The target was the oxidoreductase HTATIP2 from Brachionus, possibly a single domain of it, and the binder was a helical minibinder of 94 residues.

Target sequence: MNPNFVKIEPKSLSVAIVGFTGECGKALAKEILSNDLFSRTLLIGRRKVDFDQEFYKKGEQTIVDFDKLEEYEEVFKNVDVIYCCLGTTRAKAGVDGFRKVDFDYVNNTATVAAKNGCKQFHLVSSSGANKNSSLLYPQVKGLAEEAVNKHGFDKTFIYRPKLLIGTDREESRVGESIFRALTKPFQYIAPTLLTTPIDTLAKAMLTNTFLNNKLSDDKNQLIENSMIFEASEIYEKFIKSDK

Starting binder sequence: QSALVRFLADLAREGGSPEEVIELVQALAEAFRAIKDDERVERALDEMRRDFDELVEHGEMSPEEAEEFIRYLRRDYGGDAEAVAEALERYLER

The two are predicted to dock like this:
């Protein structure tokens, strides 16, 4: 064990994955539930999902109305860690719907979590997030980061992955063959500059949950893509091998 | 330039994600600037060109689109990425 880190024992914490049907949420749920990493795992979303794989039965699906999340405070009591994987696109939801999901619902989740004793809040953002951008997507992501950082959790982690890969075709919004042609050269030449494997992101989030750097007092931590890759290596070496 | 924006718009419509296409354009520009090695940049562009030739052969990309995209990336390390993203957003609002 690295002497500068404090390891939290598996099954000592409860977790909620908010937005569990997306690629990030599915990758987290798979790793958490397959390896029994938490004492309790909530899968919070807008609708119930029938999963084929047996390990999902260990998770508790909870349906909420994100417009009225204050009516669901009981759901968030005794949840130590939140992974916020909420997101949509302008194509699916329009401009107003995109702002609603990627900003309002994210902030509503952070608000109810903070009010009910959540210790760690993890937000999946994006590289290039910038609240001052003239572009819709970077602006909304930047505003969400700012809002989440204001809630005073024991730890807040903001992840800025680059382009996510290793997802299925339904989660990709770019033509698969064109996306591959544009990204493949960089996977050999500079693997951290353009893309982020979805499993790498999930493992990085789990590392930061269970390994606290006892030399840092910073409550708000920004995790850029190179740090995502570094944390994922720690997960394989220290977290998963100790389960 | 207008062929590039049309190509990116078609890609965004078919994939359903203008946000992902904008992020891709910006990330590519940043990645090329970060390499700082002209030989490595040229190798990446050569590999990308070979994959584009296959897409053109299968009708998934026009020769004009492939040529304009490579020229964009080589020019100023994609220094106009934000302008291209803004043009894409305006085009998609039509």
């Amino acid at each position: 064990m690295n002497p500068n880190f404090v390891k939290i024992e598996p099954k000592s914490l409860s977790v909620a994955i908010v937005g569990f049907t997306g690629e990030c949420g599915k990758a987290l749920a798979k790793e958490i539930l397959s390896n029994d990493l938490f004492s309790r795992t909530l899968l919070i979303g807008r609708r119930k999902v029938d999963f084929d794989q047996e390990f999902y039965k260990k998770g508790e699906q909870t349906i909420v109305d994100f417009d009225k999340l204050e009516e669901y405070e009981e759901v968030f009591k005794n949840v130590d860690v939140i992974y916020c994987c909420l997101g949509t696109t302008r194509a699916k939801a329009g401009v107003d719907g995109f702002r609603k999901v990627d900003f309002d619902y994210v902030n509503n989740t952070a608000t109810v979590a903070a009010k009910n004793g959540c210790k760690q809040f993890h937000l999946v953002s994006s590289s290039g997030a910038n609240k001052n951008s003239s572009l819709l997507y970077p602006q909304v992501k930047g505003l969400a980061e700012e809002a989440v950082n204001k809630h005073g959790f024991d730890k807040t982690f903001i992840y800025r992955p680059k382009l996510l890969i290793g997802t299925d075709r339904e989660e990709s919004r770019v033509g698969e063959s064109i996306f591959r042609a544009l990204t493949k050269p960089f996977q050999y030449i500079a693997p951290t500059l353009l893309t982020t494997p979805i499993d790498t992101l999930a493992k990085a989030m789990l590392t930061n949950t269970f390994l606290n750097n006892k030399l840092s007092d910073d409550k708000n931590q920004l995790i850029e893509n190179s740090m995502i890759f570094e944390a994922s290596e720690i997960y394989e070496k220290f977290i998963k091998s100790d389960k | 330039q207008s062929a590039l924006v049309r190509f990116l718009a078609d890609l965004a419509r078919e994939g359903g994600s203008p946000e992902e296409v904008i992020e891709l354009v910006q990330a590519l520009a940043e990645a090329f600037r970060a390499i700082k090695d002209d030989e490595r940049v040229e190798r990446a562009l050569d590999e990308m060109r070979r994959d584009f030739d296959e897409l053109v052969e299968h009708g998934e990309m026009s020769p004009e689109e492939a040529e304009e995209f490579i020229r964009y990336l080589r020019r100023d390390y994609g220094g106009d990425a934000e302008a291209v993203a803004e043009a894409l957003e305006r085009y998609l609002e039509r």

The site comprised a helical stretch of the target around Ser177 to Ile189, the strand residue Leu163, and neighbouring segments bearing Arg90, Tyr137 and Leu193. Nothing was tested at the bench: all structures and effects on binding were computed.

## Mutant 1

The binder edit p.Phe7Ile ranked worse than the starting design, which remained the current lead. Phe7, in the first helix, had rested against target Ile178, whereas the mutant could not be placed reliably. A shorter, branched side chain may have supported the interface or the binder's own fold less well.

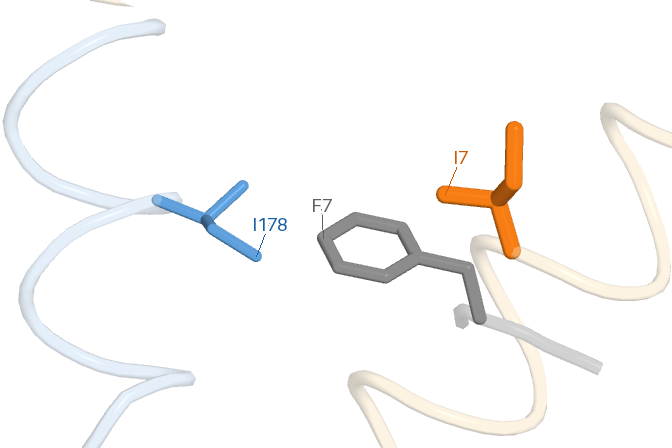
Binder edit p.Phe7Ile near target Ile178, with the old side chain in gray, the new one in orange and target residues in blue. Each close-up shows one of several predicted models, with close polar atoms joined by dashes; only those that persist from model to model count as bonds in the text.

## Mutant 2

With p.Glu23Met, computed binding went up, and this mutant became the current lead. Glu23, in the second helix, had hydrogen-bonded to target Ser126 and touched Leu163. Methionine gave up that bond but lay against target Tyr137, Lys162 and Leu163, while binder Leu11 and Leu24 gained contact with target Phe179. A flexible, nonpolar chain probably suited these surroundings better than a carboxylate, which is costly to remove from water.

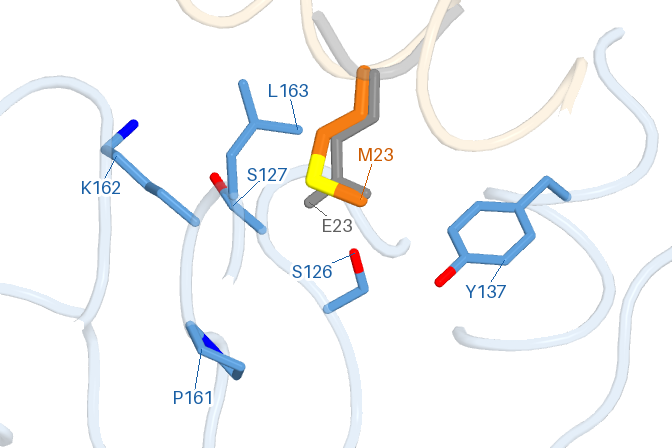
Binder edit p.Glu23Met among target Ser126, Tyr137, Lys162 and Leu163.

## Mutant 3

The edit p.Glu19Asp was predicted to be harmless but no help, and was not kept. Glu19, in the second helix, had touched target Thr89 and Tyr137 and hydrogen-bonded to the Arg90 backbone. The shorter aspartate retained Tyr137 and formed a salt bridge with Arg90, but binder Met23 lost target Lys162, and binder Arg40 its hydrogen bond to target Ile189. Gains and losses may have cancelled.

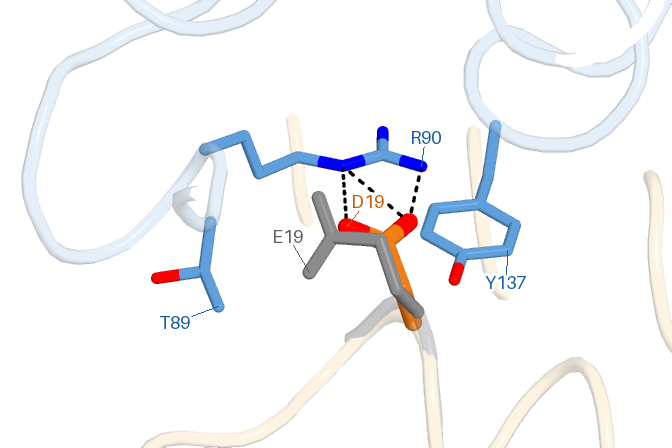
Binder edit p.Glu19Asp beside target Thr89, Arg90 and Tyr137.

## Mutant 4

The calculation strongly disfavored p.Leu24Ser, and the current lead stood. Leu24, in the second helix, had nestled against target Phe179 and Leu182; with serine, no dependable binding arrangement emerged. A small polar group presumably left this hydrophobic patch unfilled.

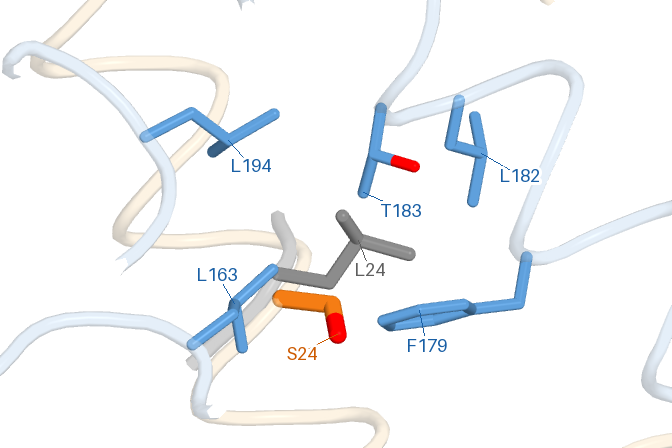
Binder edit p.Leu24Ser facing target Leu163, Phe179 and Leu182.

## Mutant 5

The pair p.Ser17Asp + p.Met48Ile ranked better and was carried forward. Loop residue 17 only grazed target Thr89, and as aspartate also brushed Arg169. In the third helix, Ile48 met target Leu182 and Pro185, as methionine had. Elsewhere, binder Leu11 lost target Phe179, and binder Glu19 lost target Thr89 and its bond to the Arg90 backbone. The contacts did not explain the gain, and neither edit was tested alone.

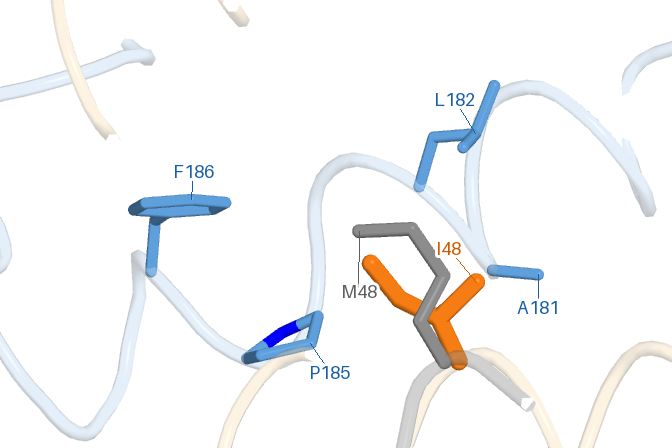
Binder edit p.Met48Ile near target Leu182 and Pro185.

## Mutant 6

The edit p.Asp51Asn was expected to enhance affinity and joined the current lead. Asp51, in the third helix, had touched target Ala181 and formed a salt bridge with Lys184. Asparagine lost the bridge but stayed against Ala181 and hydrogen-bonded to its backbone. Unlike a carboxylate, an amide can donate a hydrogen bond, which may have outweighed both an exposed ion pair and the contacts lost by binder Glu47 and Ile48.

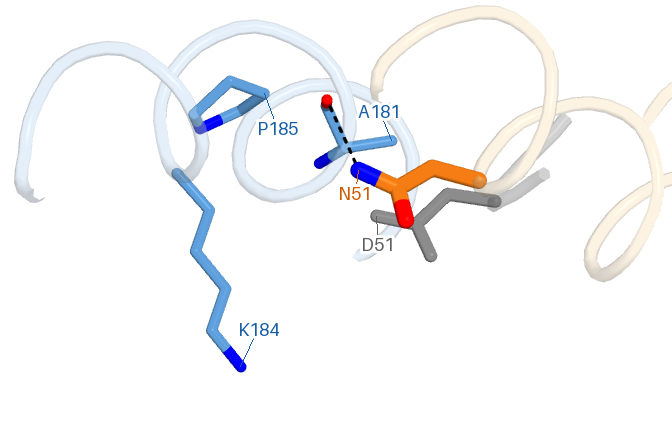
Binder edit p.Asp51Asn beside target Ala181, Lys184 and Pro185.

## Mutant 7

Computed binding went down sharply with p.Glu20Ile + p.Asn51Phe + p.Glu82His, and the set was dropped. Binder Glu20 had paired with target Arg173 and touched Phe179, Asn51 had bonded to the target Ala181 backbone, and Glu82 had no persistent partner. The mutant's position on the target was uncertain. Removing those polar interactions was a plausible cause, but no single edit could be blamed.

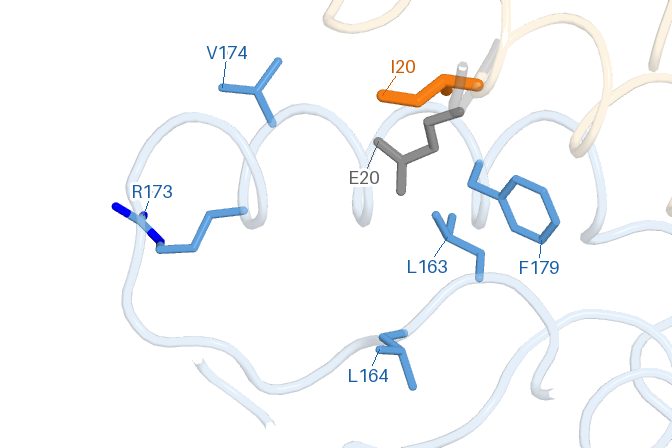
Binder edit p.Glu20Ile near target Arg173 and Phe179.

## Mutant 8

The calculation favored p.Glu19Asp + p.Ala34Gln + p.Ala44Leu, and all were carried forward. Asp19 kept the salt bridge to target Arg90 and the Tyr137 contact that glutamate made in the current lead. Gln34, like alanine, touched target Leu193. In the third helix, Ala44 had scarcely reached target Pro185, Phe186 and Ile189, whereas leucine sat firmly against them. Binder Glu30 lost its bridge to target Lys162, and binder Ile35 its contact with target Phe186. Fuller hydrophobic packing at position 44 was the likeliest benefit, since p.Glu19Asp had earlier been neutral, but that edit to leucine was never isolated.

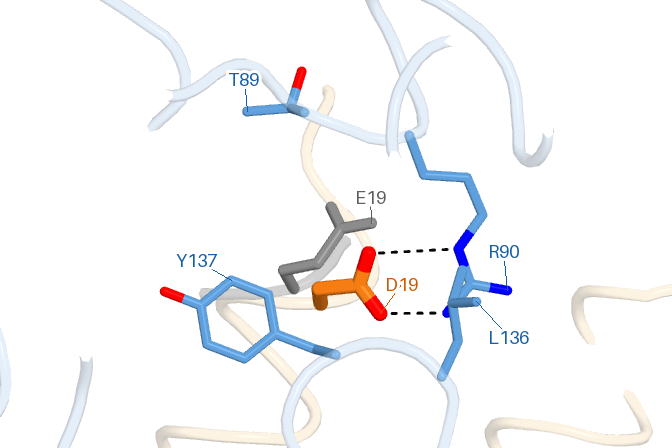
Binder edit p.Glu19Asp with target Arg90 and Tyr137.

## Mutant 9

The ranking was essentially unchanged by p.Glu30Asp, which was left out. Glu30, in the second helix, by then only skimmed target Lys162, and the shorter aspartate had no lasting contact. There was apparently little to lose.

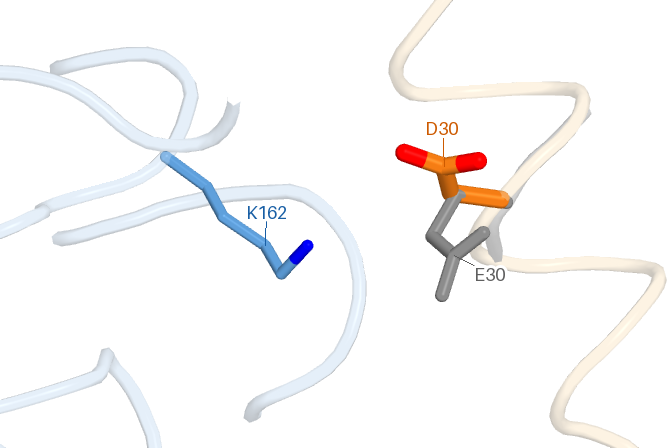
Binder edit p.Glu30Asp near target Lys162.

## Mutant 10

For p.Gly15Asn, computed binding held about level, so glycine stayed. Gly15, ending the first helix, lay at the fringe of the target loop Ser172 to Val174. Asparagine leaned on target Arg173 and hydrogen-bonded to the Val174 backbone, perhaps only replacing interactions with water.

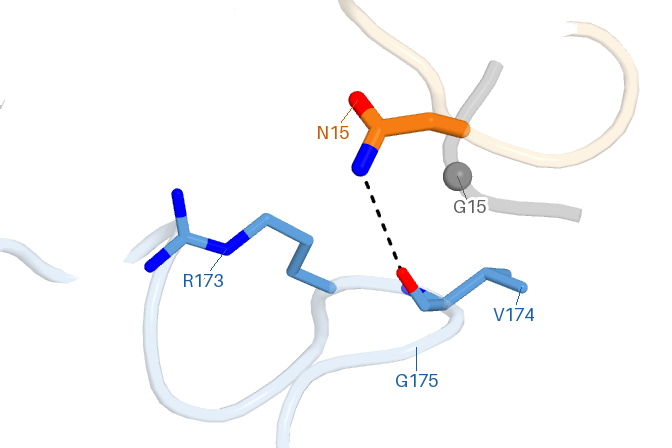
Binder edit p.Gly15Asn beside target Arg173, Val174 and Gly175.

## Mutant 11

The edit p.Gly15His ranked about even with the current lead and was not adopted. Where glycine had hardly met the target, histidine hydrogen-bonded to target Arg173 and Glu176 and lay against Arg173 and Phe179. Added contacts along this loop again brought no predicted advantage.

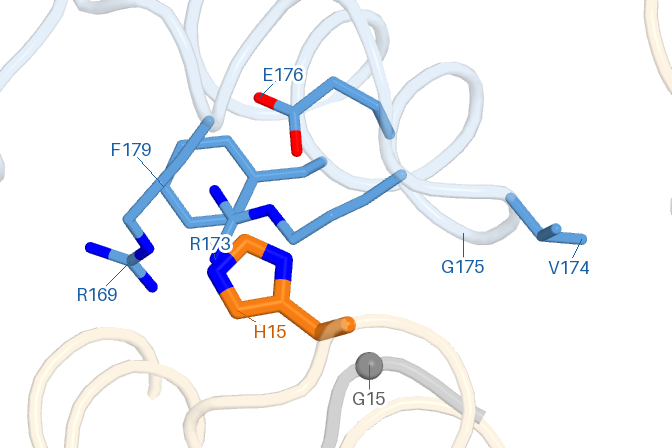
Binder edit p.Gly15His among target Arg173, Glu176 and Phe179.

## Mutant 12

The combination p.Leu44Ala + p.Phe69Glu + p.Glu89Ile was predicted to be very harmful and was discarded. Binder Leu44 had covered target Pro185, Phe186 and Ile189, and binder Phe69 had met target Leu182. Binder Glu89 had bridged to target Arg90, touched Leu135 and bonded to the Leu136 backbone. No trustworthy complex was obtained. Earlier leads had tolerated Ala44, so a charge beside target Leu182 or the loss of the Glu89 interactions probably contributed.

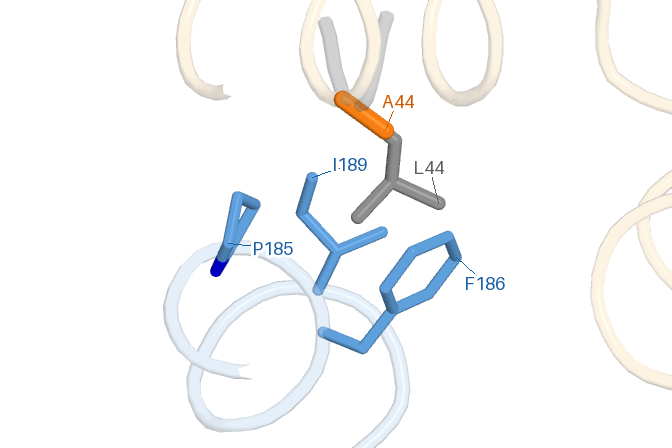
Binder edit p.Leu44Ala opposite target Pro185, Phe186 and Ile189.

## Mutant 13

The calculation was indifferent to p.Gly15Pro + p.Arg33Gln + p.Ile35Leu, and the current lead was retained. Pro15 made no regular target contact, nor did residue 33 in either form. Loop residue Leu35 touched target Leu193 as isoleucine had. Binder Glu30 regained its bridge to target Lys162, while binder Gln34 lost target Leu193. The edits seemed too peripheral or conservative to matter.

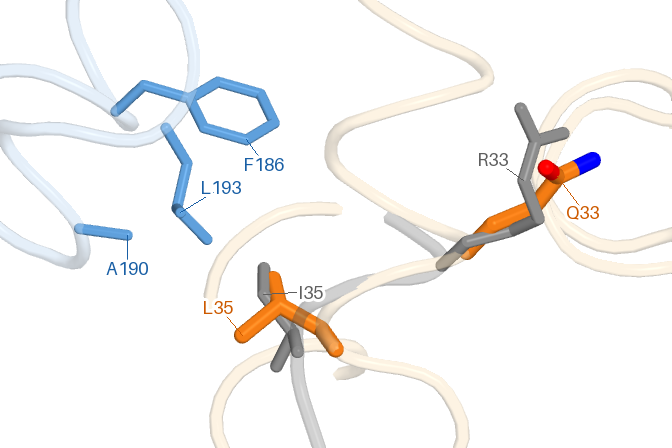
Binder edits p.Ile35Leu + p.Arg33Gln with target Phe186, Ala190 and Leu193.

## Mutant 14

The set p.Met23Glu + p.Leu24Arg + p.Phe69Trp ranked far worse and was not kept. Glu23 retained target Tyr137 but lost methionine's contacts with Lys162 and Leu163. Arg24 left target Leu182 and, although it touched Leu163 and Phe179 and paired with Glu176, came near the like-charged Arg169. Trp69 kept target Leu182 and added Ile178. The effects could not be separated, but mutants 2 and 4 suggested that positions 23 and 24 both preferred nonpolar side chains.

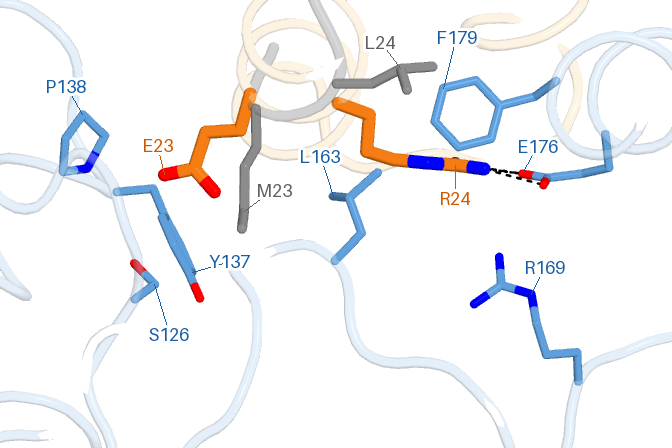
Binder edits p.Leu24Arg + p.Met23Glu with target Tyr137, Leu163, Arg169, Glu176 and Phe179.

## Mutant 15

No clear change in affinity was expected from p.Ala27Asn + p.Arg94Ser, so neither was retained. Ala27, in the second helix, had sat against target Leu163; asparagine made only glancing contacts there and nearby. Terminal residue 94 stayed clear of the target. Binder Met23 traded target Leu163 for Pro138, and binder Glu93 gained a salt bridge with target Arg90, possibly offsetting the looser fit.

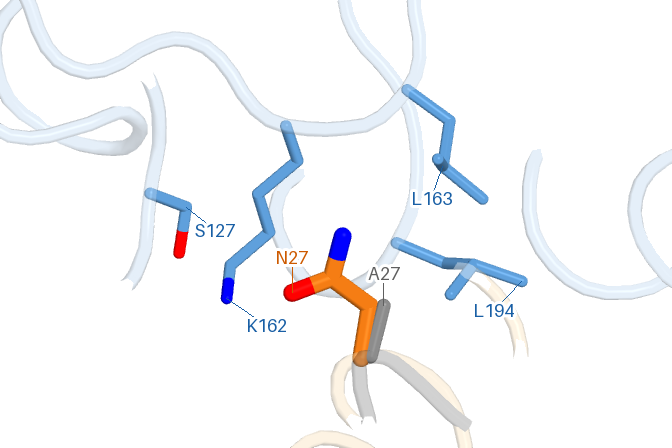
Binder edit p.Ala27Asn near target Ser127, Lys162, Leu163 and Leu194.

## Mutant 16

The pair p.Gly15Trp + p.Asp17Leu left computed binding much as it was and was set aside. Tryptophan reached target Glu171, Gly175 and Phe179, well beyond glycine's faint contacts, and residue 17 moved from target Thr89 to Glu171. Binder Phe7 lost target Ile178 without a net penalty, so that contact alone may not explain mutant 1.

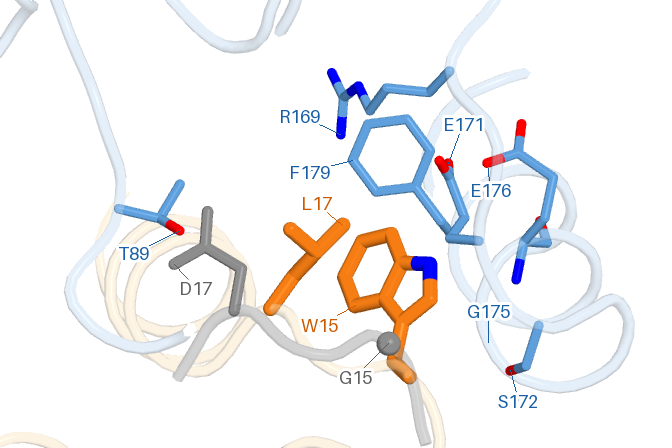
Binder edits p.Gly15Trp + p.Asp17Leu with target Thr89, Glu171, Gly175 and Phe179.

## Final design and target preferences

Mutant 8 was the best design overall, ranking far better than the start, with a confidently predicted interface. It carried p.Ser17Asp + p.Glu19Asp + p.Glu23Met + p.Ala34Gln + p.Ala44Leu + p.Met48Ile + p.Asp51Asn.

Final binder sequence: QSALVRFLADLAREGGDPDEVIMLVQALAEAFRQIKDDERVERLLDEIRRNFDELVEHGEMSPEEAEEFIRYLRRDYGGDAEAVAEALERYLER

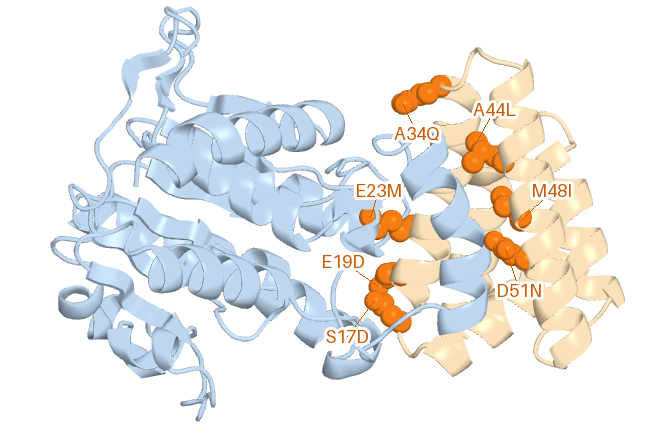
The final complex, with the target in pale blue, the binder in pale orange and side chains that differ from the start as orange spheres.

The predictions favored broad nonpolar coverage of target Leu163, Leu182, Pro185, Phe186, Ile189 and Leu193. Binder Leu24, Leu28, Ala31, Phe32, Leu44, Ile48, Phe52 and Phe69 supplied much of it, although several were never varied. Single edits supported methionine at binder position 23, leucine at 24, phenylalanine at 7, and an amide at 51 able to bond to the target Ala181 backbone. Acidic residues at binder positions 19 and 89 complemented target Arg90, with either length accepted at 19.

The calculation disfavored a small polar residue at binder position 24, and also combinations that put charges into the nonpolar patch or removed polar partners at 20, 51 and 89. Extra contacts from position 15 and peripheral edits at 30, 33 and 94 offered no predicted gain.